# Mutating a nanobody against a RidA family protein

The starting design is a 116-residue nanobody that sits across helices and loops of its target, a RidA family protein.

Target sequence: MAKQIIKTEQAPKAIGPYSQAVKVDNLLFISGQIPVHPTTNSIPITIEEQTHQVMINIEAILLEAQLNWDNVIKSTIYLTDMNDFTKVNDIYASYFSSFYPARECVQVVALPKNVSVEISVIASEEK

Starting nanobody: QLQLVESGGGLVQAGGSMRLSCAASGTLDIYWMGWHRQAPGKQRELVAKISDKGIQYDDSVKGRFTISRDNTKNTVYLQMNSLKVEDTAVYYCAALAYSGVYKMYWGQGTQVTVSS

Modelled complex:
Amino acid sequence: MAKQIIKTEQAPKAIGPYSQAVKVDNLLFISGQIPVHPTTNSIPITIEEQTHQVMINIEAILLEAQLNWDNVIKSTIYLTDMNDFTKVNDIYASYFSSFYPARECVQVVALPKNVSVEISVIASEEK
Amino acid sequence: QLQLVESGGGLVQAGGSMRLSCAASGTLDIYWMGWHRQAPGKQRELVAKISDKGIQYDDSVKGRFTISRDNTKNTVYLQMNSLKVEDTAVYYCAALAYSGVYKMYWGQGTQVTVSS
Repeated sequence: MAKQIIKTEQAPKAIGPYSQAVKVDNLLFISGQIPVHPTTNSIPITIEEQTHQVMINIEAILLEAQLNWDNVIKSTIYLTDMNDFTKVNDIYASYFSSFYPARECVQVVALPKNVSVEISVIASEEK
Repeated sequence: QLQLVESGGGLVQAGGSMRLSCAASGTLDIYWMGWHRQAPGKQRELVAKISDKGIQYDDSVKGRFTISRDNTKNTVYLQMNSLKVEDTAVYYCAALAYSGVYKMYWGQGTQVTVSS
């Protein structure tokens, strides 16, 4: 089995010892995305705006691998404040159409660049 | 700022057809437009969305509903064929637009009622 690195300019570049995503067989592993805009490097202020930016970054990586949200089988949501859960959940849900992936959501002390949300996903070519 | 103006909706017999339209006004860059629906007692769910990157449908409407947009990309249409009683809901136009941040905009909603 061969590893394939998935890389797109439409999501924040990997600056460090990680890939945006790695594909092995029919599975795509997407690194945790934070709400950094891929070309301006800006970080939105509100949790709603940050969540949209995270989801758009993930979508760009999915599309580069010729997948979409229906291919996602697992999501991990990291929050710095669990009081944001309902807002994050409502926006997150709006990107899915047919099925929701397996999911976990946890509160952590801090995230990179002091963002409020980070999401990683695992996707599969087989729906 | 972006405003979404919906038209269409109403009462239709099962097996029938209906077309919704939604026009966006404003100067924001629209990344996608689409339709969500909310049935009584249920959460709002995506029905269809269209962008430069493609089209996404909920499985329950594939083959029956068609989303399209005009050349300006500011007006979106939802053609709903072979309507079923379970399609009864308030249908909301939605758009994701960028003006330094991504932000979601919603229409006022239009009732679609499918009678048996």

Residues are numbered sequentially along each chain, without an antibody numbering scheme. All structures and changes in binding described here are computed predictions, not laboratory measurements.

The binder's CDR3 supplies much of the packing: Leu96, Tyr102 and Met104 cover target His52, Gln53 and Ile56, while Tyr98 and Val101 reach target His37, Pro44 and Glu49. In CDR2, Lys49 forms a salt bridge with target Glu59. Binder Leu46, Asp58 and Asp59 meet the target loop carrying Ser97 and Ser98.

## Tyrosine 102 to leucine

Binder Tyr102 rests against target Gln53 and Ile56. With leucine in its place, predicted affinity decreases, and the starting design remains the current lead. The candidate cannot be placed reliably on the target, so a need for the broad aromatic ring is only an inference.

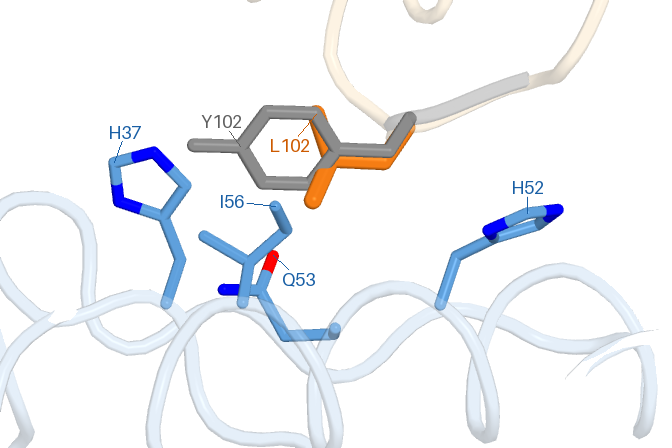
Tyrosine 102 to leucine, with the old side chain in gray, the new one in orange, and target His37, His52, Gln53 and Ile56 in blue. These views use one predicted model apiece and draw its polar contacts as dashes; the text goes by what most predictions agree on, which may be fewer bonds.

## Aspartate 58 to arginine

In CDR2, Asp58 lies against target Ser97. Arginine increases predicted affinity, making this candidate the current lead. Arg58 hydrogen-bonds to the backbone of Ser97, which suggests that a long hydrogen-bond donor suits this loop better than a short acid.

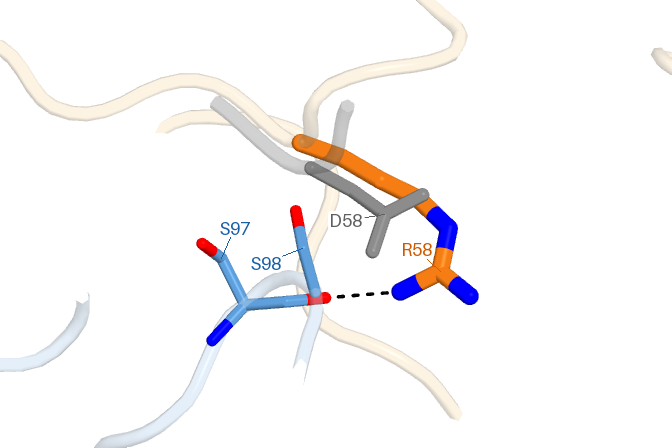
Aspartate 58 to arginine, beside target Ser97 and Ser98.

## Methionine 104 to tryptophan

Binder Met104 touches target His52. Predicted affinity decreases with tryptophan, so methionine stays. Trp104 keeps the contact and even adds a hydrogen bond to His52, so the contacts do not explain the loss. The rigid ring may simply be harder to accommodate.

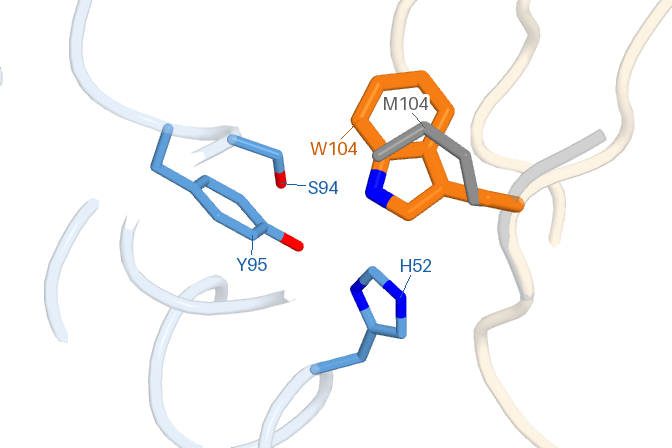
Methionine 104 to tryptophan, with target His52, Ser94 and Tyr95.

## Glutamine 56 to lysine

In the current lead, Gln56 leans on target Ser97 and hydrogen-bonds to it. Lysine lowers predicted affinity and is not kept. It still touches Ser97, forms a salt bridge with target Asp70 and bonds to the backbone of target Tyr95. However, binder Leu46 leaves Ser97, and binder Tyr98 loses a hydrogen bond to target His37. These losses may outweigh the local gains.

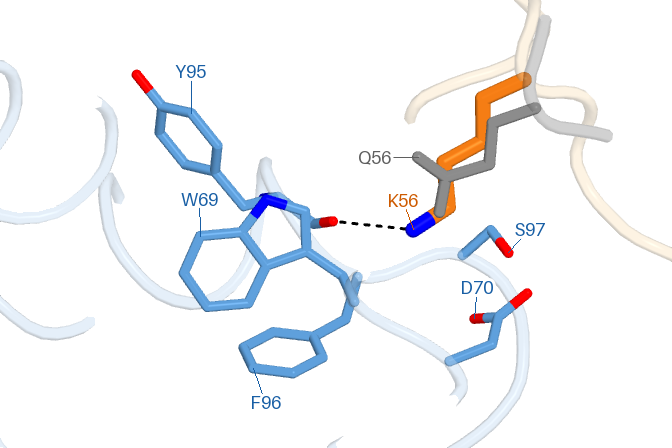
Glutamine 56 to lysine, near target Asp70, Tyr95 and Ser97.

## Lysine 53 to arginine

Lys53 of CDR2 lies along target Leu63. Predicted affinity increases with arginine, and the mutation is carried forward. Arg53 keeps the Leu63 contact. Elsewhere, binder His36 gains a hydrogen bond to the backbone of target Ser94 and binder Asp59 gains a salt bridge with target Lys127, although binder Gln56 stops packing against Ser97. The benefit may therefore be indirect.

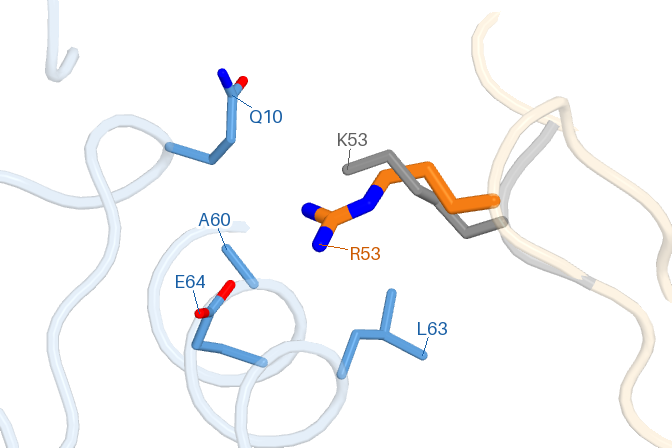
Lysine 53 to arginine, with target Gln10, Ala60, Leu63 and Glu64.

## Tyrosine 57 to valine

Binder Tyr57 only grazes target Asp70, Ser97 and Ser98. The valine candidate has higher predicted affinity and becomes the current lead. Val57 is just as peripheral, but its neighbor Gln56 gains a hydrogen bond to the backbone of target Tyr95. A small, beta-branched residue may help this stretch of CDR2 settle into position.

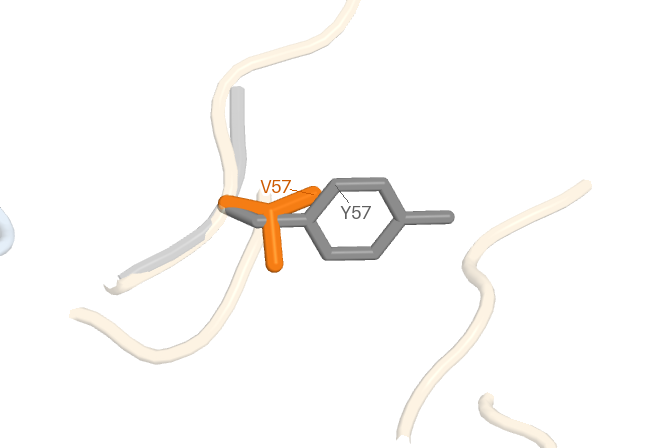
Tyrosine 57 to valine, with no target residue near enough to be drawn.

## Valine 101 to asparagine

In CDR3, binder Val101 touches target Pro44 and Glu49. Asparagine decreases predicted affinity and is not kept. It reaches the same residues, so the contacts alone do not explain the loss, but a polar amide probably suits the nonpolar proline ring less well.

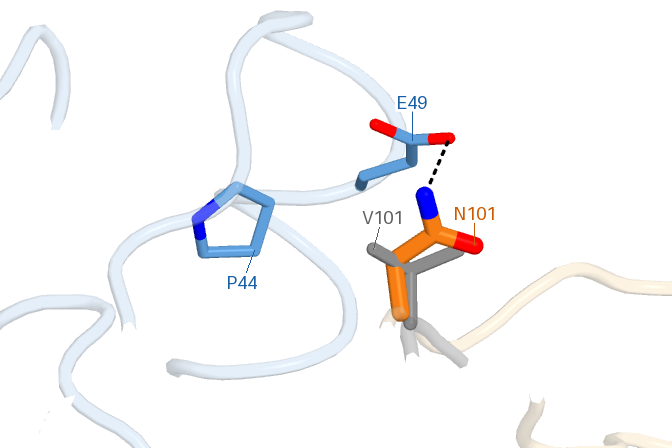
Valine 101 to asparagine, beside target Pro44 and Glu49.

## Tryptophan 32 to phenylalanine and arginine 58 to lysine

Trp32 in CDR1 has no consistent contact with the target, while binder Arg58 touches target Ser97 and bonds to its backbone. Together the mutations increase predicted affinity, and both are kept. Phe32 now packs against target Tyr95, and Lys58 preserves arginine's interactions. The new aromatic contact is a plausible contributor, but the two effects cannot be separated.

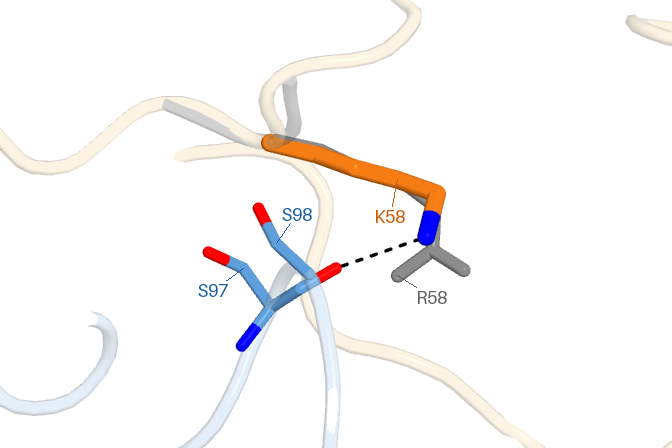
Arginine 58 to lysine, beside target Ser97 and Ser98.

## Phenylalanine 32 to methionine and arginine 53 to tyrosine

Binder Phe32 meets target Tyr95, and binder Arg53 meets target Leu63. This pair of mutations decreases predicted affinity sharply, and neither is kept. Tyr53 still reaches Leu63, but Met32 finds no stable partner. New hydrogen bonds from binder Tyr31 to target Glu59 and binder Tyr98 to target His37 do not compensate. Losing the ring at 32, the charge at 53, or both could be responsible.

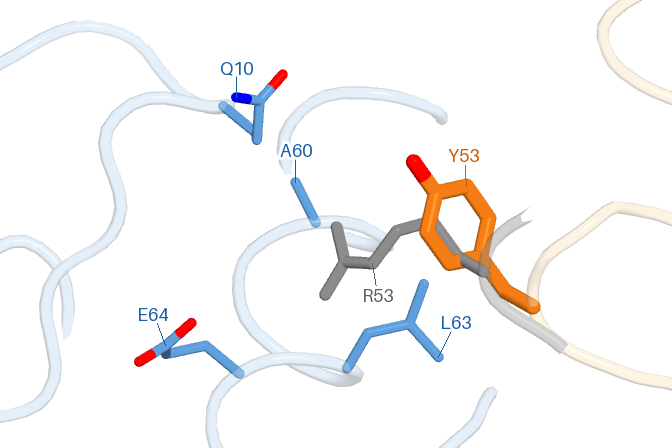
Arginine 53 to tyrosine, with target Gln10, Ala60, Leu63 and Glu64.

## Glutamine 56 to asparagine

Binder Gln56 hydrogen-bonds to both target Ser97 and the backbone of target Tyr95. Shortening it to asparagine causes a large decrease in predicted affinity, so glutamine stays. Asn56 holds only the Ser97 bond, though binder Tyr31 gains one to target Glu59. With one methylene fewer, the amide probably cannot span both partners.

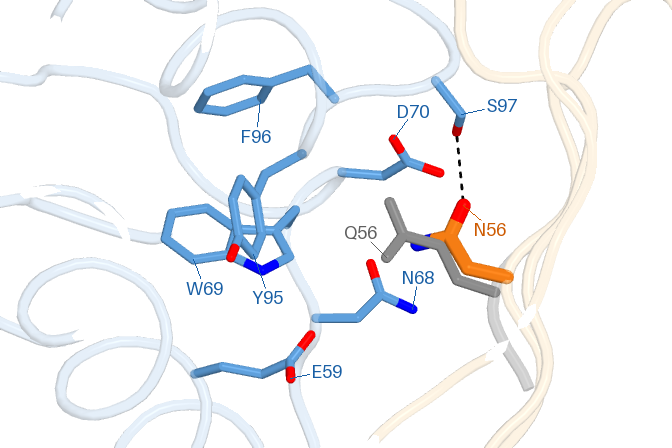
Glutamine 56 to asparagine, near target Asp70, Tyr95 and Ser97.

## Phenylalanine 32 to tryptophan and lysine 58 to aspartate

This candidate restores two starting residues, replacing Phe32 against target Tyr95 and Lys58 against target Ser97. Predicted affinity falls steeply, and the current lead stands. Trp32 only brushes the target. Asp58 hydrogen-bonds to target Ser97 and Ser98, but binder Gln56 loses both its bonds and binder Asp59 loses its backbone bond to Ser98. Poorer packing and a disturbed polar network may both contribute.

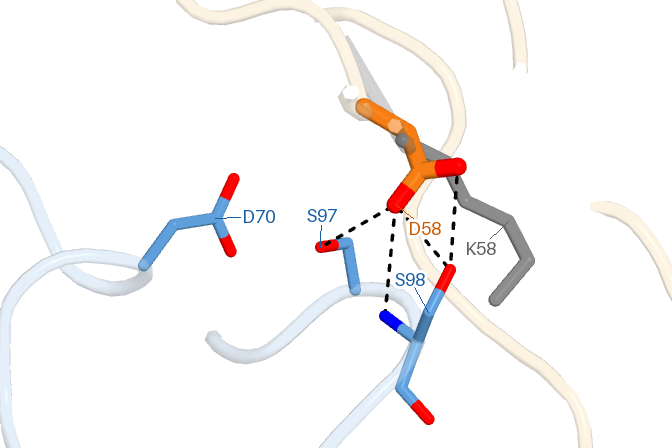
Lysine 58 to aspartate, with target Asp70, Ser97 and Ser98.

## Tyrosine 102 to phenylalanine

This mutation removes the hydroxyl from the binder ring that covers target Gln53 and Ile56. Predicted affinity is essentially unchanged, and the current lead keeps tyrosine. Phe102 makes the same contacts, while binder His36 gains packing against target Ser94. Taken with the leucine result, this suggests that the ring matters more than the hydroxyl.

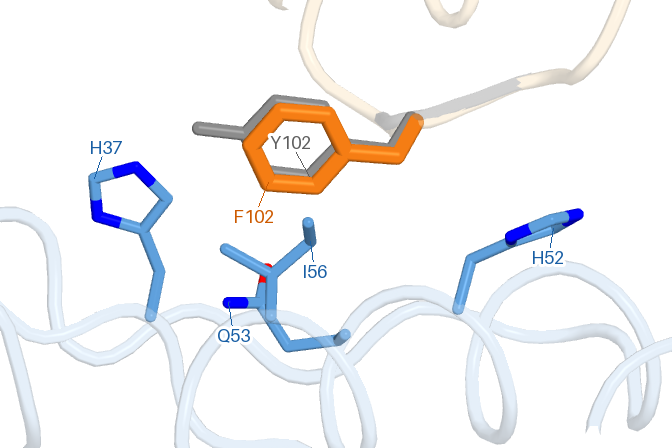
Tyrosine 102 to phenylalanine, with target His37, His52, Gln53 and Ile56.

## Leucine 96 to tryptophan

Binder Leu96 nestles against target His52 and Ile56. Tryptophan greatly decreases predicted affinity and is discarded. No reliable binding arrangement emerges, so there are no new contacts to interpret. The indole may be too large for the space beside this helix.

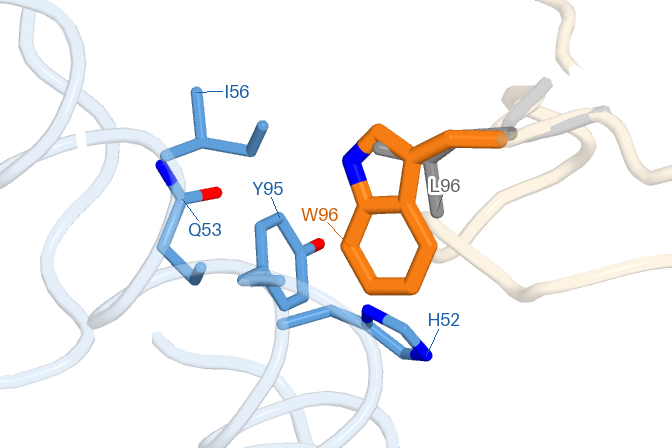
Leucine 96 to tryptophan, with the candidate overlaid on the earlier design's pose near target His52, Gln53, Ile56 and Tyr95.

## Tyrosine 98 to proline

Tyr98 in CDR3 lies against target His37. Predicted affinity decreases strongly with proline, so tyrosine is retained. Pro98 makes no lasting contact, and binder Tyr102 loses target Gln53. Binder Arg53 gains a salt bridge with target Glu64 and binder Gln56 bonds to target Asp70, without making up the difference. Besides removing an aromatic contact, proline may distort the CDR3 backbone.

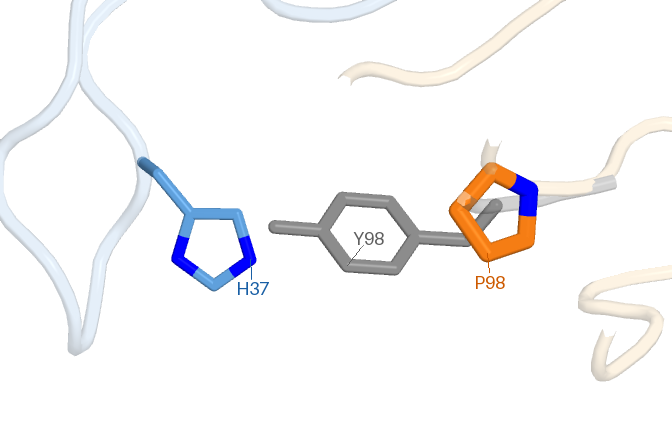
Tyrosine 98 to proline, beside target His37.

## Leucine 96 to phenylalanine

Here phenylalanine replaces the binder leucine that touches target His52 and Ile56. Predicted affinity decreases, and leucine stays. The nanobody shifts, putting its Phe96 against target Glu49 and His52. Other contacts form, but binder Phe32 leaves target Tyr95, binder Leu46 leaves target Ser97, and the salt bridge to target Glu59 breaks. As with tryptophan, the likely problem is excess bulk.

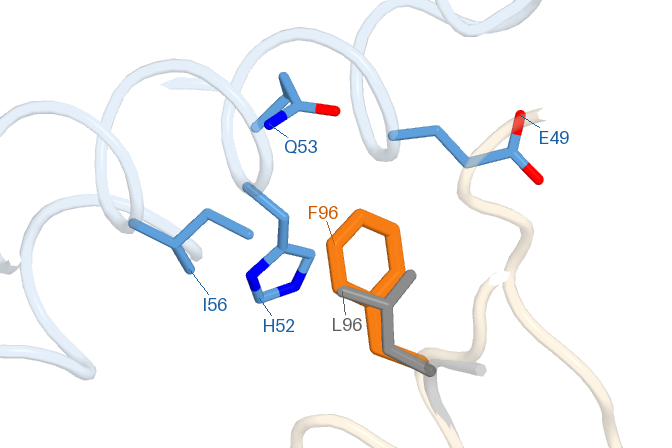
Leucine 96 to phenylalanine, with the old binder overlaid on the new pose near target Glu49, His52, Gln53 and Ile56.

## Tyrosine 102 to threonine

A small polar residue replaces the binder ring over target Gln53 and Ile56. The result is a large decrease in predicted affinity, and the mutation is dropped. Thr102 hydrogen-bonds to Gln53 but no longer covers Ile56. The nanobody moves, trading its usual contacts with target Tyr95 and Glu59 for others. This again suggests that an aromatic ring here helps to seat the binder.

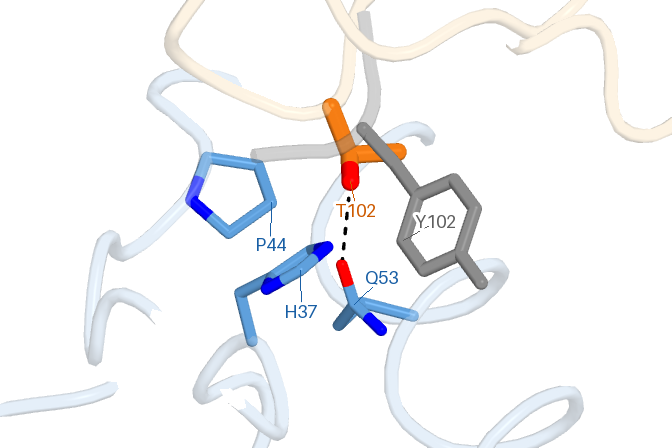
Tyrosine 102 to threonine, with the old binder overlaid on the new pose near target His37, Pro44 and Gln53.

## The final design and what the target favors

The best design carries tryptophan 32 to phenylalanine, lysine 53 to arginine, tyrosine 57 to valine and aspartate 58 to lysine. Its predicted affinity is far above that of the starting design, and its interface is modelled with confidence.

Final nanobody: QLQLVESGGGLVQAGGSMRLSCAASGTLDIYFMGWHRQAPGKQRELVAKISDRGIQVKDSVKGRFTISRDNTKNTVYLQMNSLKVEDTAVYYCAALAYSGVYKMYWGQGTQVTVSS

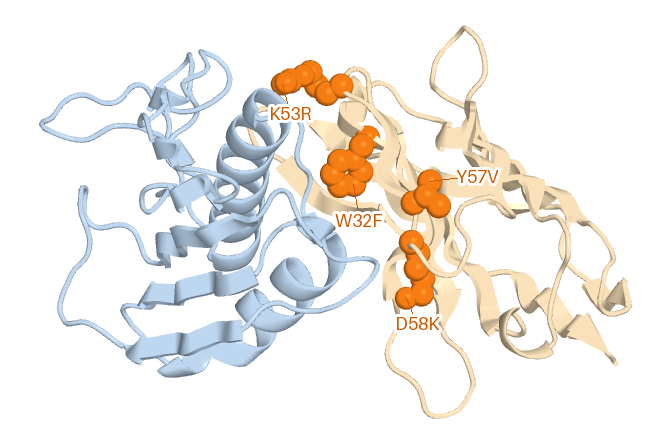
The final complex, with the target in pale blue, the binder in pale orange and the mutated side chains as orange spheres.

In the binder's CDR3, the predictions favor leucine at 96 against target His52 and Ile56, an aromatic ring at 102 over target Gln53 and Ile56, and keeping Tyr98, Val101 and Met104. Along target Tyr95 to Ser98, they favor glutamine's reach at binder position 56, valine at 57 and a long, positive donor at 58. Phenylalanine at 32 is also favored, though only tested alongside other mutations. Binder Arg53 rests on target Leu63, and binder Lys49 keeps its salt bridge with target Glu59.

The predictions argue against bulky rings at 96 or 104, losing the ring at 102, proline at 98, asparagine at 56 or 101, and lysine at 56. An added hydrogen bond or salt bridge does not ensure higher predicted affinity, especially when established contacts are lost elsewhere.